# Side-chain requirements of a nanobody interface with a CbbQ/NirQ/NorQ domain protein

The target is a CbbQ/NirQ/NorQ C-terminal domain-containing protein from Thermodesulfobacteriota, and the sequence used here may be one domain of it. The site is a helical surface of acidic, polar and hydrophobic side chains near its N-terminus. The binder is a 126-residue nanobody, numbered sequentially rather than by an antibody scheme. All structures and effects on binding come from computational prediction, and none is measured.

Target sequence: MLEPLSPEQLQDYLYFALETAGNRQLMTDELILTLSAHAANNLRVLNQMAAELLATAAQENLPRLDEALFFKLFSPPMTKSQHRRRK

Starting nanobody: QVQLVESGGGPVEAGGSLRLSCAASGRTDSIRRLAWFRQAPGKEREFLSVLYTSINRVSIADSVKGRFTMSRDPAKITVYLQMNGLKPEDTAVYYCAAQTRRRGLYVDDPSIYDDWGQGTQVTVSS

Initially, CDR1 residues Arg32 and Arg33 form salt bridges with target Glu8 and Asp12, respectively. CDR2 lies along the target from Gln9 to Phe16, while CDR3 reaches Tyr15, Arg24, Gln25 and Asp29. Each round mutates the parent sequence, the best design so far, and is compared with it. All mutations are in the nanobody.

## CDR2 and the Arg24 salt bridge

In round 1, p.Arg57Tyr in CDR2 is predicted to impair binding. The parent's arginine lies against target Phe16, whereas the variant has no reliable predicted placement. Tyrosine could in principle stack on that ring, but may be too rigid to fit here. The parent sequence is kept.

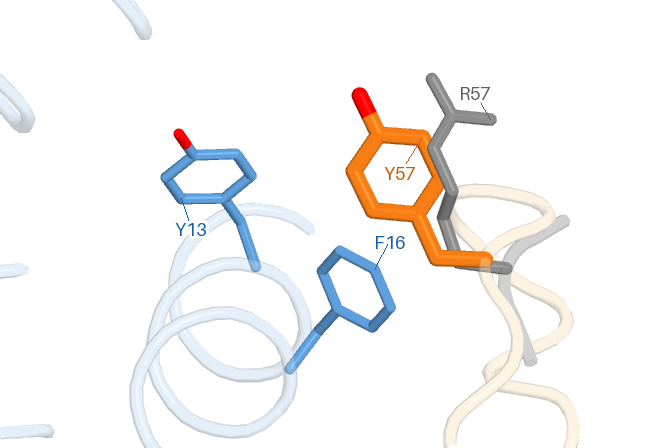
The p.Arg57Tyr mutation beside target Tyr13 and Phe16, with the old side chain gray, the new one orange and target residues blue. Each close-up shows one of several predicted models, with close polar atoms joined by dashes; the text counts only contacts that most of the models share.

Round 2 combines p.Ile55Thr with p.Asp108Gln, and predicted affinity decreases. In the parent, Ile55 of CDR2 rests on target Gln9, Asp12 and Tyr13, and Asp108 of CDR3 pairs with target Arg24. The mutations remove hydrophobic surface and a charge, respectively. The variant's binding mode is uncertain, neither change can be blamed alone, and both are dropped.

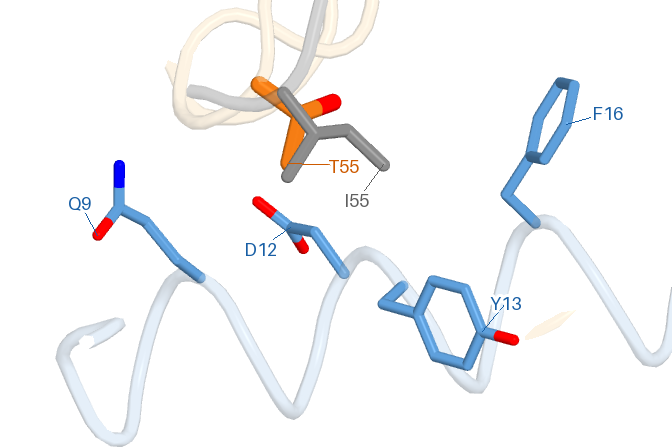
The p.Ile55Thr mutation with target Gln9, Asp12, Tyr13 and Phe16.

The p.Tyr52Gln mutation of round 3 is computed to be unfavorable. The original CDR2 ring covers target Asp12, Tyr15 and Phe16, and with glutamine no dependable complex emerges. A flexible amide is probably a poor substitute among these aromatic neighbors, and tyrosine stays.

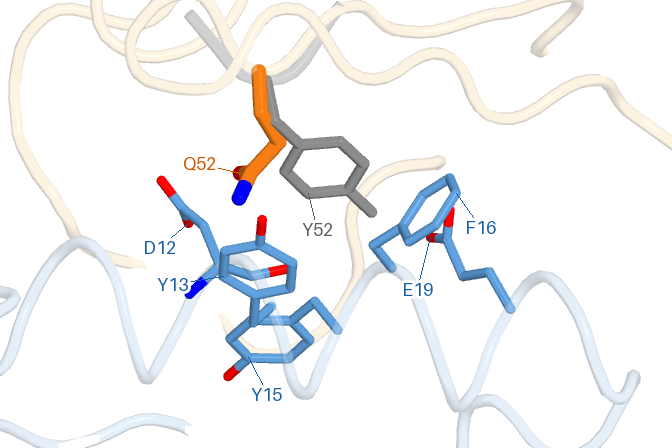
The p.Tyr52Gln mutation, overlaid on the parent's pose, near target Asp12, Tyr15 and Phe16.

In round 4, p.Asp108Gly leaves predicted affinity about the same. The salt bridge to target Arg24 disappears, as does the contact of binder Tyr106 with target Gln25. Both therefore seem dispensable, as exposed polar contacts often are. With nothing gained, the parent sequence stands.

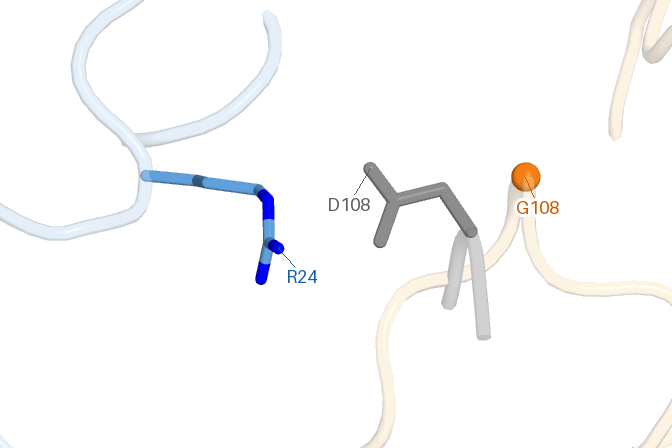
The p.Asp108Gly mutation opposite target Arg24.

Round 5 introduces p.Ser54His and p.Ile55Tyr, which together are expected to reduce affinity. Binder Ser54 makes a backbone hydrogen bond with target Gln9 and also hydrogen-bonds to Asp12, beside the packing of Ile55. Adjacent rings may crowd this part of CDR2, although the variant is too poorly placed to show it. The pair is discarded.

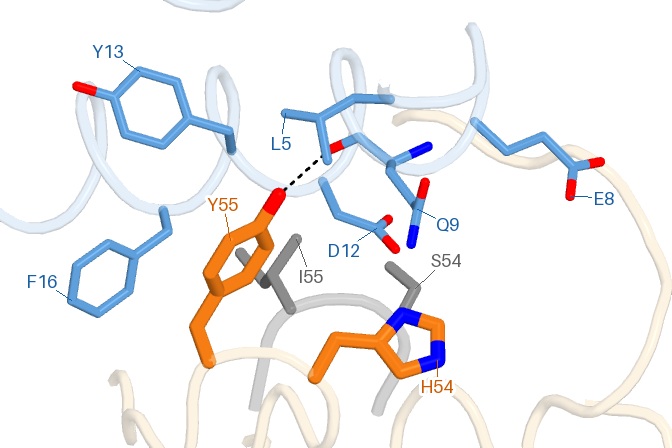
The p.Ser54His and p.Ile55Tyr mutations near target Gln9, Asp12 and Tyr13.

With p.Ile55Val and p.Asp108Glu in round 6, computed binding goes down. Valine shortens the side chain facing target Gln9, Asp12 and Tyr13, glutamate lengthens the partner of Arg24, and the docking becomes uncertain. Since position 108 tolerates glycine, suspicion falls on position 55 here and in round 2, though neither round isolates it. The starting design remains the parent.

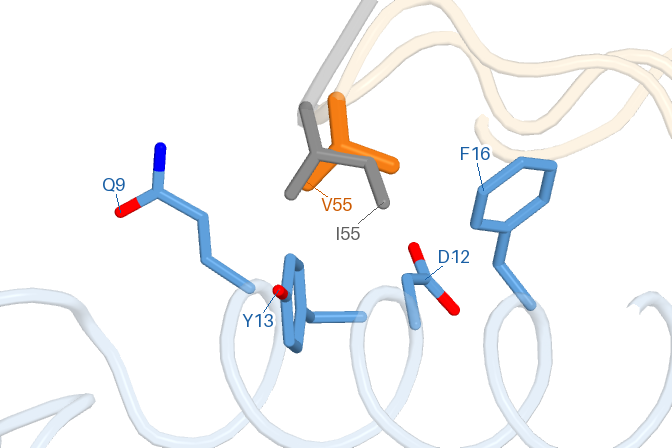
The p.Ile55Val mutation with target Gln9, Asp12, Tyr13 and Phe16.

## The surface around Tyr15

Round 7 pairs p.Tyr106Phe with p.Val107Leu in CDR3, and computed binding is essentially unchanged. Residue 106 moves from target Gln25 to Tyr15 and Asp29, while residue 107 trades a glancing contact with Glu19 for packing against Tyr15. The rearrangement brings no evident net benefit and is not retained.

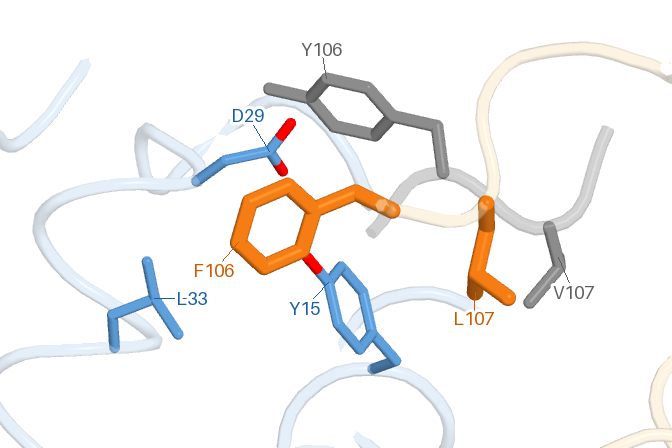
The p.Tyr106Phe and p.Val107Leu mutations, with the parent overlaid on the new pose, near target Tyr15, Asp29 and Leu33.

In round 8, p.Tyr52Phe and p.Val107Met are together predicted to improve binding. Phenylalanine keeps the contacts with target Asp12, Tyr15 and Phe16, so the hydroxyl appears unnecessary. Methionine lies against both Tyr15 and Glu19, where valine only grazes the latter. Either mutation could supply the gain, and both enter the parent sequence.

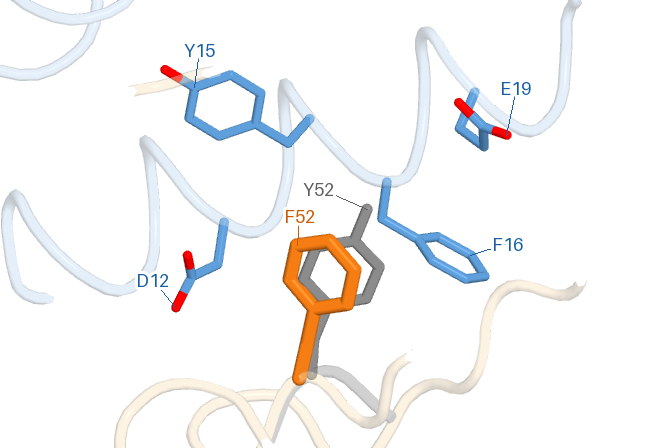
The p.Tyr52Phe mutation among target Asp12, Tyr15, Phe16 and Glu19.

Round 9 tests p.Met107Phe, and predicted affinity decreases sharply. Methionine fits against target Tyr15 and Glu19, but the phenylalanine variant has no trustworthy bound arrangement. The space plausibly suits an aliphatic chain better than a broad ring, and methionine is kept.

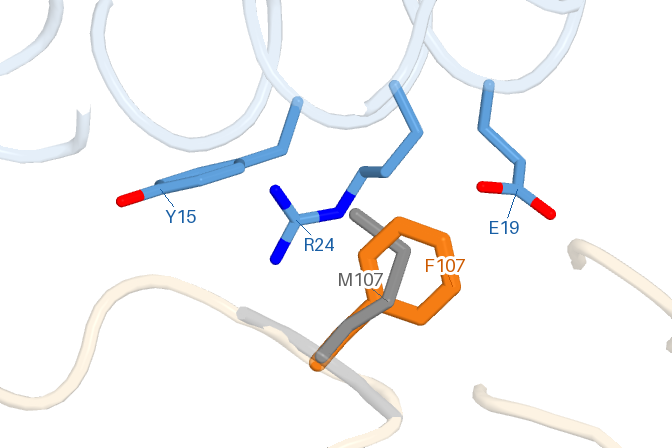
The p.Met107Phe mutation, overlaid on the parent's pose, near target Tyr15, Glu19 and Arg24.

In round 10, p.Arg33Ile with p.Phe52Asp is computed to be strongly unfavorable. The first removes the arginine paired with target Asp12. The second replaces the ring covering Asp12, Tyr15 and Phe16 with a carboxylate, which could repel that acid. The complex is no longer well defined, either change could be responsible, and both are rejected.

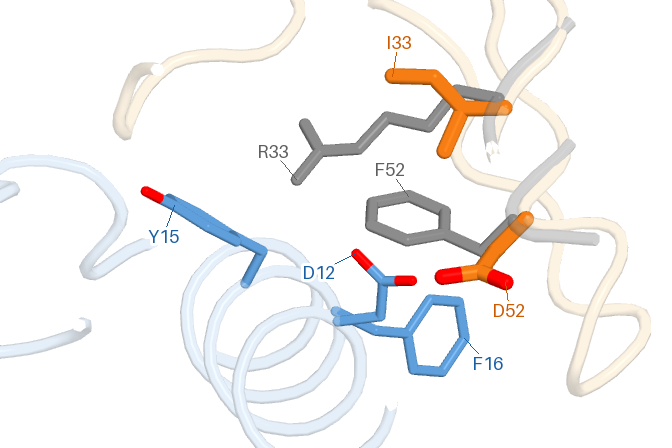
The p.Arg33Ile and p.Phe52Asp mutations, overlaid on the parent's pose, near target Asp12, Tyr15 and Phe16.

The p.Arg102Tyr mutation of round 11 is predicted to be roughly neutral. This CDR3 position switches its contact from target Glu8 to Leu33, and binder Met107 gains a backbone hydrogen bond with Tyr15. These changes apparently add little overall, so the parent sequence is unchanged.

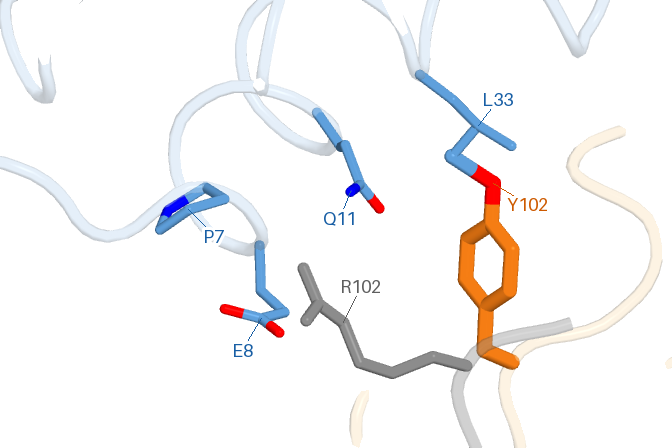
The p.Arg102Tyr mutation with target Glu8, Gln11 and Leu33.

In round 12, p.Tyr106Val is expected to enhance affinity. In the current parent the tyrosine leans on target Arg24 and Asp29, whereas valine only brushes these and Tyr15. Binder Met107 gains the backbone hydrogen bond with Tyr15, while Ser54 loses its own with Gln9. A smaller residue may let CDR3 settle better, but the contacts do not fully explain the gain, since the same new bond accompanies no benefit in round 11. Valine is carried forward.

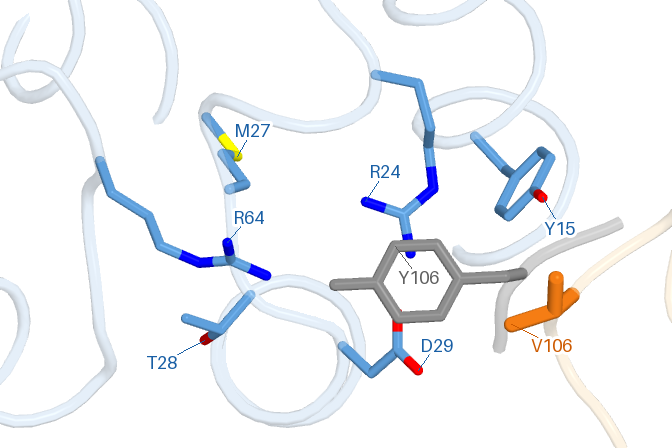
The p.Tyr106Val mutation near target Tyr15, Arg24 and Asp29.

## The helix face from Glu8 to Phe16

Round 13 introduces p.Ser54Leu, and computed binding goes up. Serine at this stage simply rests on target Gln9. Leucine packs against both Glu8 and Gln9, and the backbone hydrogen bond with Gln9 returns. It probably benefits from covering the methylene portions of these polar side chains, and it joins the parent sequence.

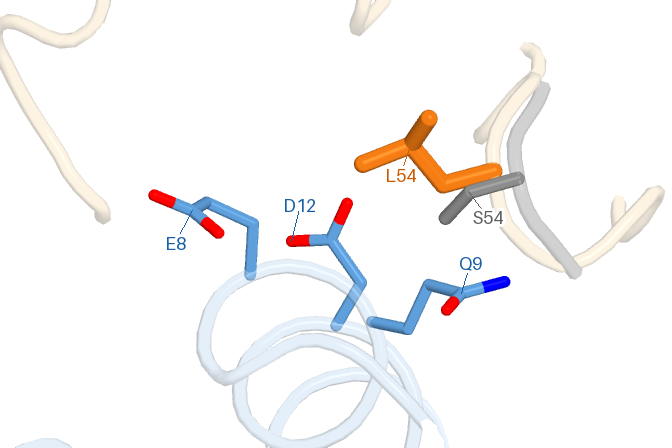
The p.Ser54Leu mutation with target Glu8, Gln9 and Asp12.

In round 14, p.Ile55Phe is expected to reduce affinity greatly. Isoleucine now sits against target Asp12, Tyr13 and Phe16, and its replacement leaves the nanobody without a credible placement. Together with the earlier threonine, tyrosine and valine variants, this suggests that shape matters here as well as hydrophobicity. Isoleucine stays.

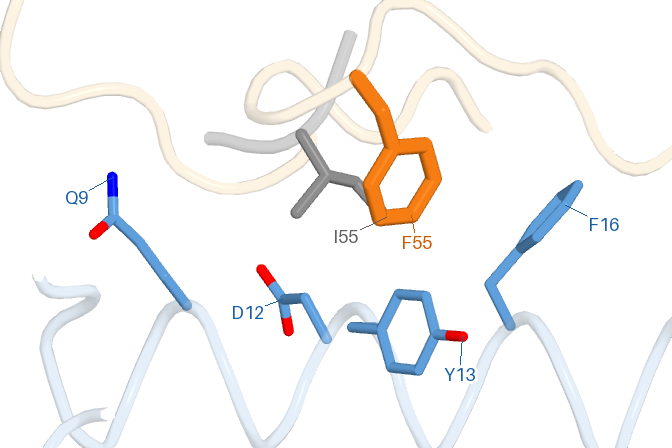
The p.Ile55Phe mutation with target Gln9, Asp12, Tyr13 and Phe16.

## CDR3 and the flank of CDR2

Round 15 combines p.Arg102Gly and p.Val106Ala, with little effect on predicted affinity. Neither arginine nor glycine at 102 holds a persistent target contact. Alanine skims Tyr15 but loses valine's light contacts with Arg24 and Asp29, while binder Leu105 gains target Leu33. Neither mutated side chain seems to bear much load, and the parent is retained.

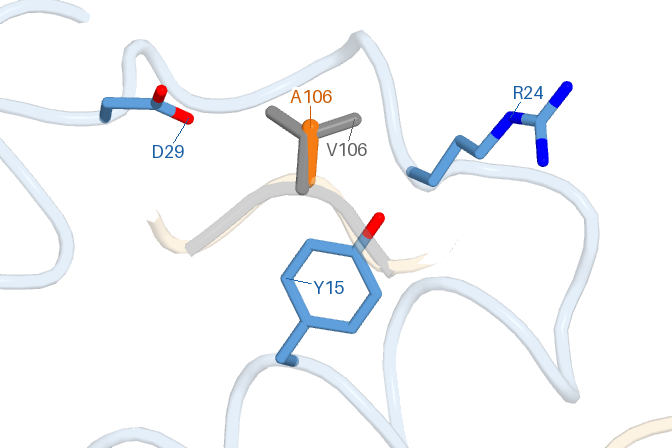
The p.Val106Ala mutation near target Tyr15, Arg24 and Asp29.

In round 16, the reversion p.Met107Val is computed to be about neutral. Valine loses the packing on target Glu19 but keeps both the packing and the backbone hydrogen bond with Tyr15. Methionine's extra reach thus seems unnecessary in this background, although it remains in the parent sequence.

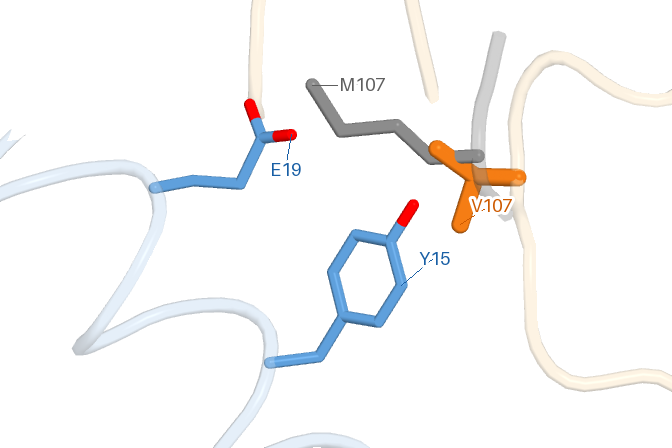
The p.Met107Val mutation beside target Tyr15 and Glu19.

With p.Arg57Glu and p.Met107Ile in round 17, computed binding holds steady. Isoleucine behaves like valine, preserving the interactions with target Tyr15 without those at Glu19. Glutamate lies on target Phe16 as arginine does, suggesting that a flexible chain matters more than its charge at 57. Neither is adopted.

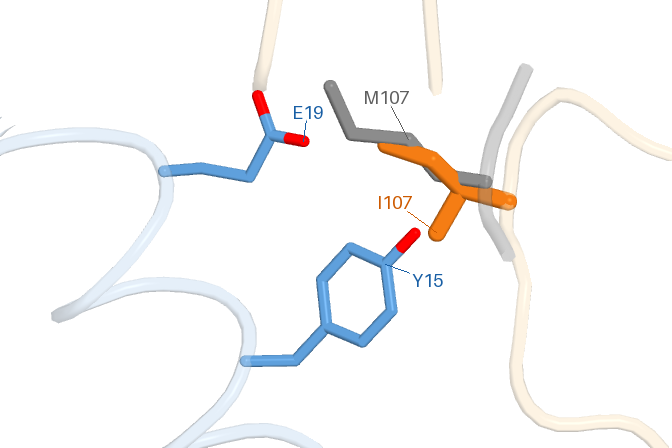
The p.Met107Ile mutation beside target Tyr15 and Glu19.

In round 18, p.Leu105Tyr is predicted to impair binding severely. Leucine nestles against target Tyr15, Asp29 and Ile32, whereas tyrosine no longer reaches Ile32. Binder Met107 also loses its packing and hydrogen bond with Tyr15, and a new hydrogen bond from binder Arg32 to the target Glu8 backbone evidently does not compensate. The ring probably unseats the loop, and leucine is kept.

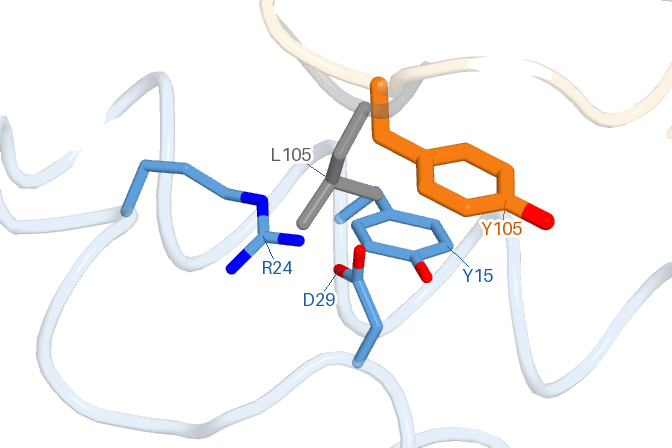
The p.Leu105Tyr mutation, with the parent overlaid on the new pose, near target Tyr15, Arg24 and Asp29.

Round 19 pairs p.Ser59Asp with p.Leu105Thr, and predicted affinity decreases steeply. Ser59 of CDR2 only just meets target Phe16, while Leu105 is packed against Tyr15, Asp29 and Ile32. The variant cannot be placed with assurance. A short, polar threonine at 105 is the likelier cause, but the added charge may contribute, and both are dropped.

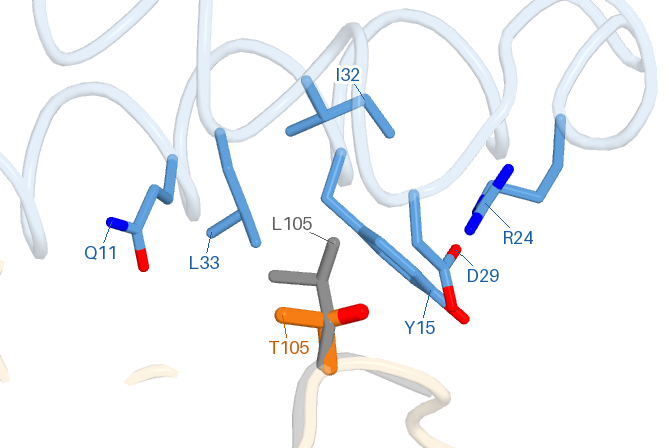
The p.Leu105Thr mutation, overlaid on the parent's pose, near target Tyr15, Asp29 and Ile32.

## The assembled interface

The best design is that of round 13, carrying p.Tyr52Phe, p.Ser54Leu, p.Tyr106Val and p.Val107Met. Its interface is modelled with confidence, and its predicted binding is far better than that of the starting nanobody.

Final nanobody: QVQLVESGGGPVEAGGSLRLSCAASGRTDSIRRLAWFRQAPGKEREFLSVLFTLINRVSIADSVKGRFTMSRDPAKITVYLQMNGLKPEDTAVYYCAAQTRRRGLVMDDPSIYDDWGQGTQVTVSS

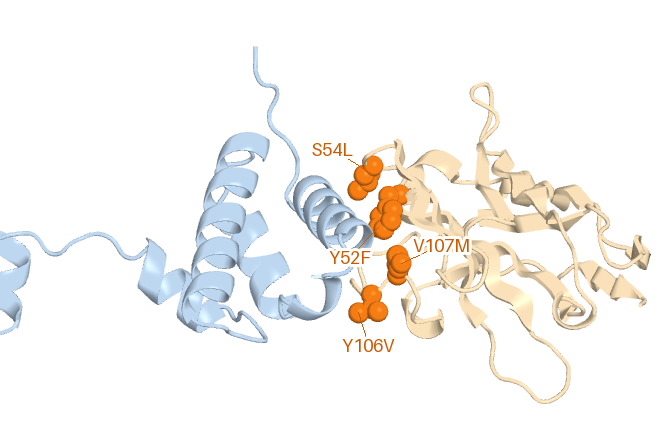
The final complex, with the target pale blue, the binder pale orange and side chains that differ from the start as orange spheres.

The predictions favor a binder that covers target Tyr13, Tyr15 and Phe16 with well-fitted hydrophobic side chains. In CDR2 this means an aromatic ring at 52 and isoleucine at 55, with leucine at 54 extending the packing to target Glu8 and Gln9. In CDR3 it means leucine at 105, reaching target Ile32, a small residue at 106, and methionine, valine or isoleucine at 107. Binder Arg32 and Arg33 both pair with target Asp12 in the final model and seem worth keeping, although neither is tested alone.

Positions 102 and 108 appear permissive, and 57 accepts a flexible chain of either charge. The predictions argue against aromatic rings at 55, 57, 105 and 107 and against a polar replacement for the ring at 52. Less directly, they also disfavor shortening the side chain at 55 or 105.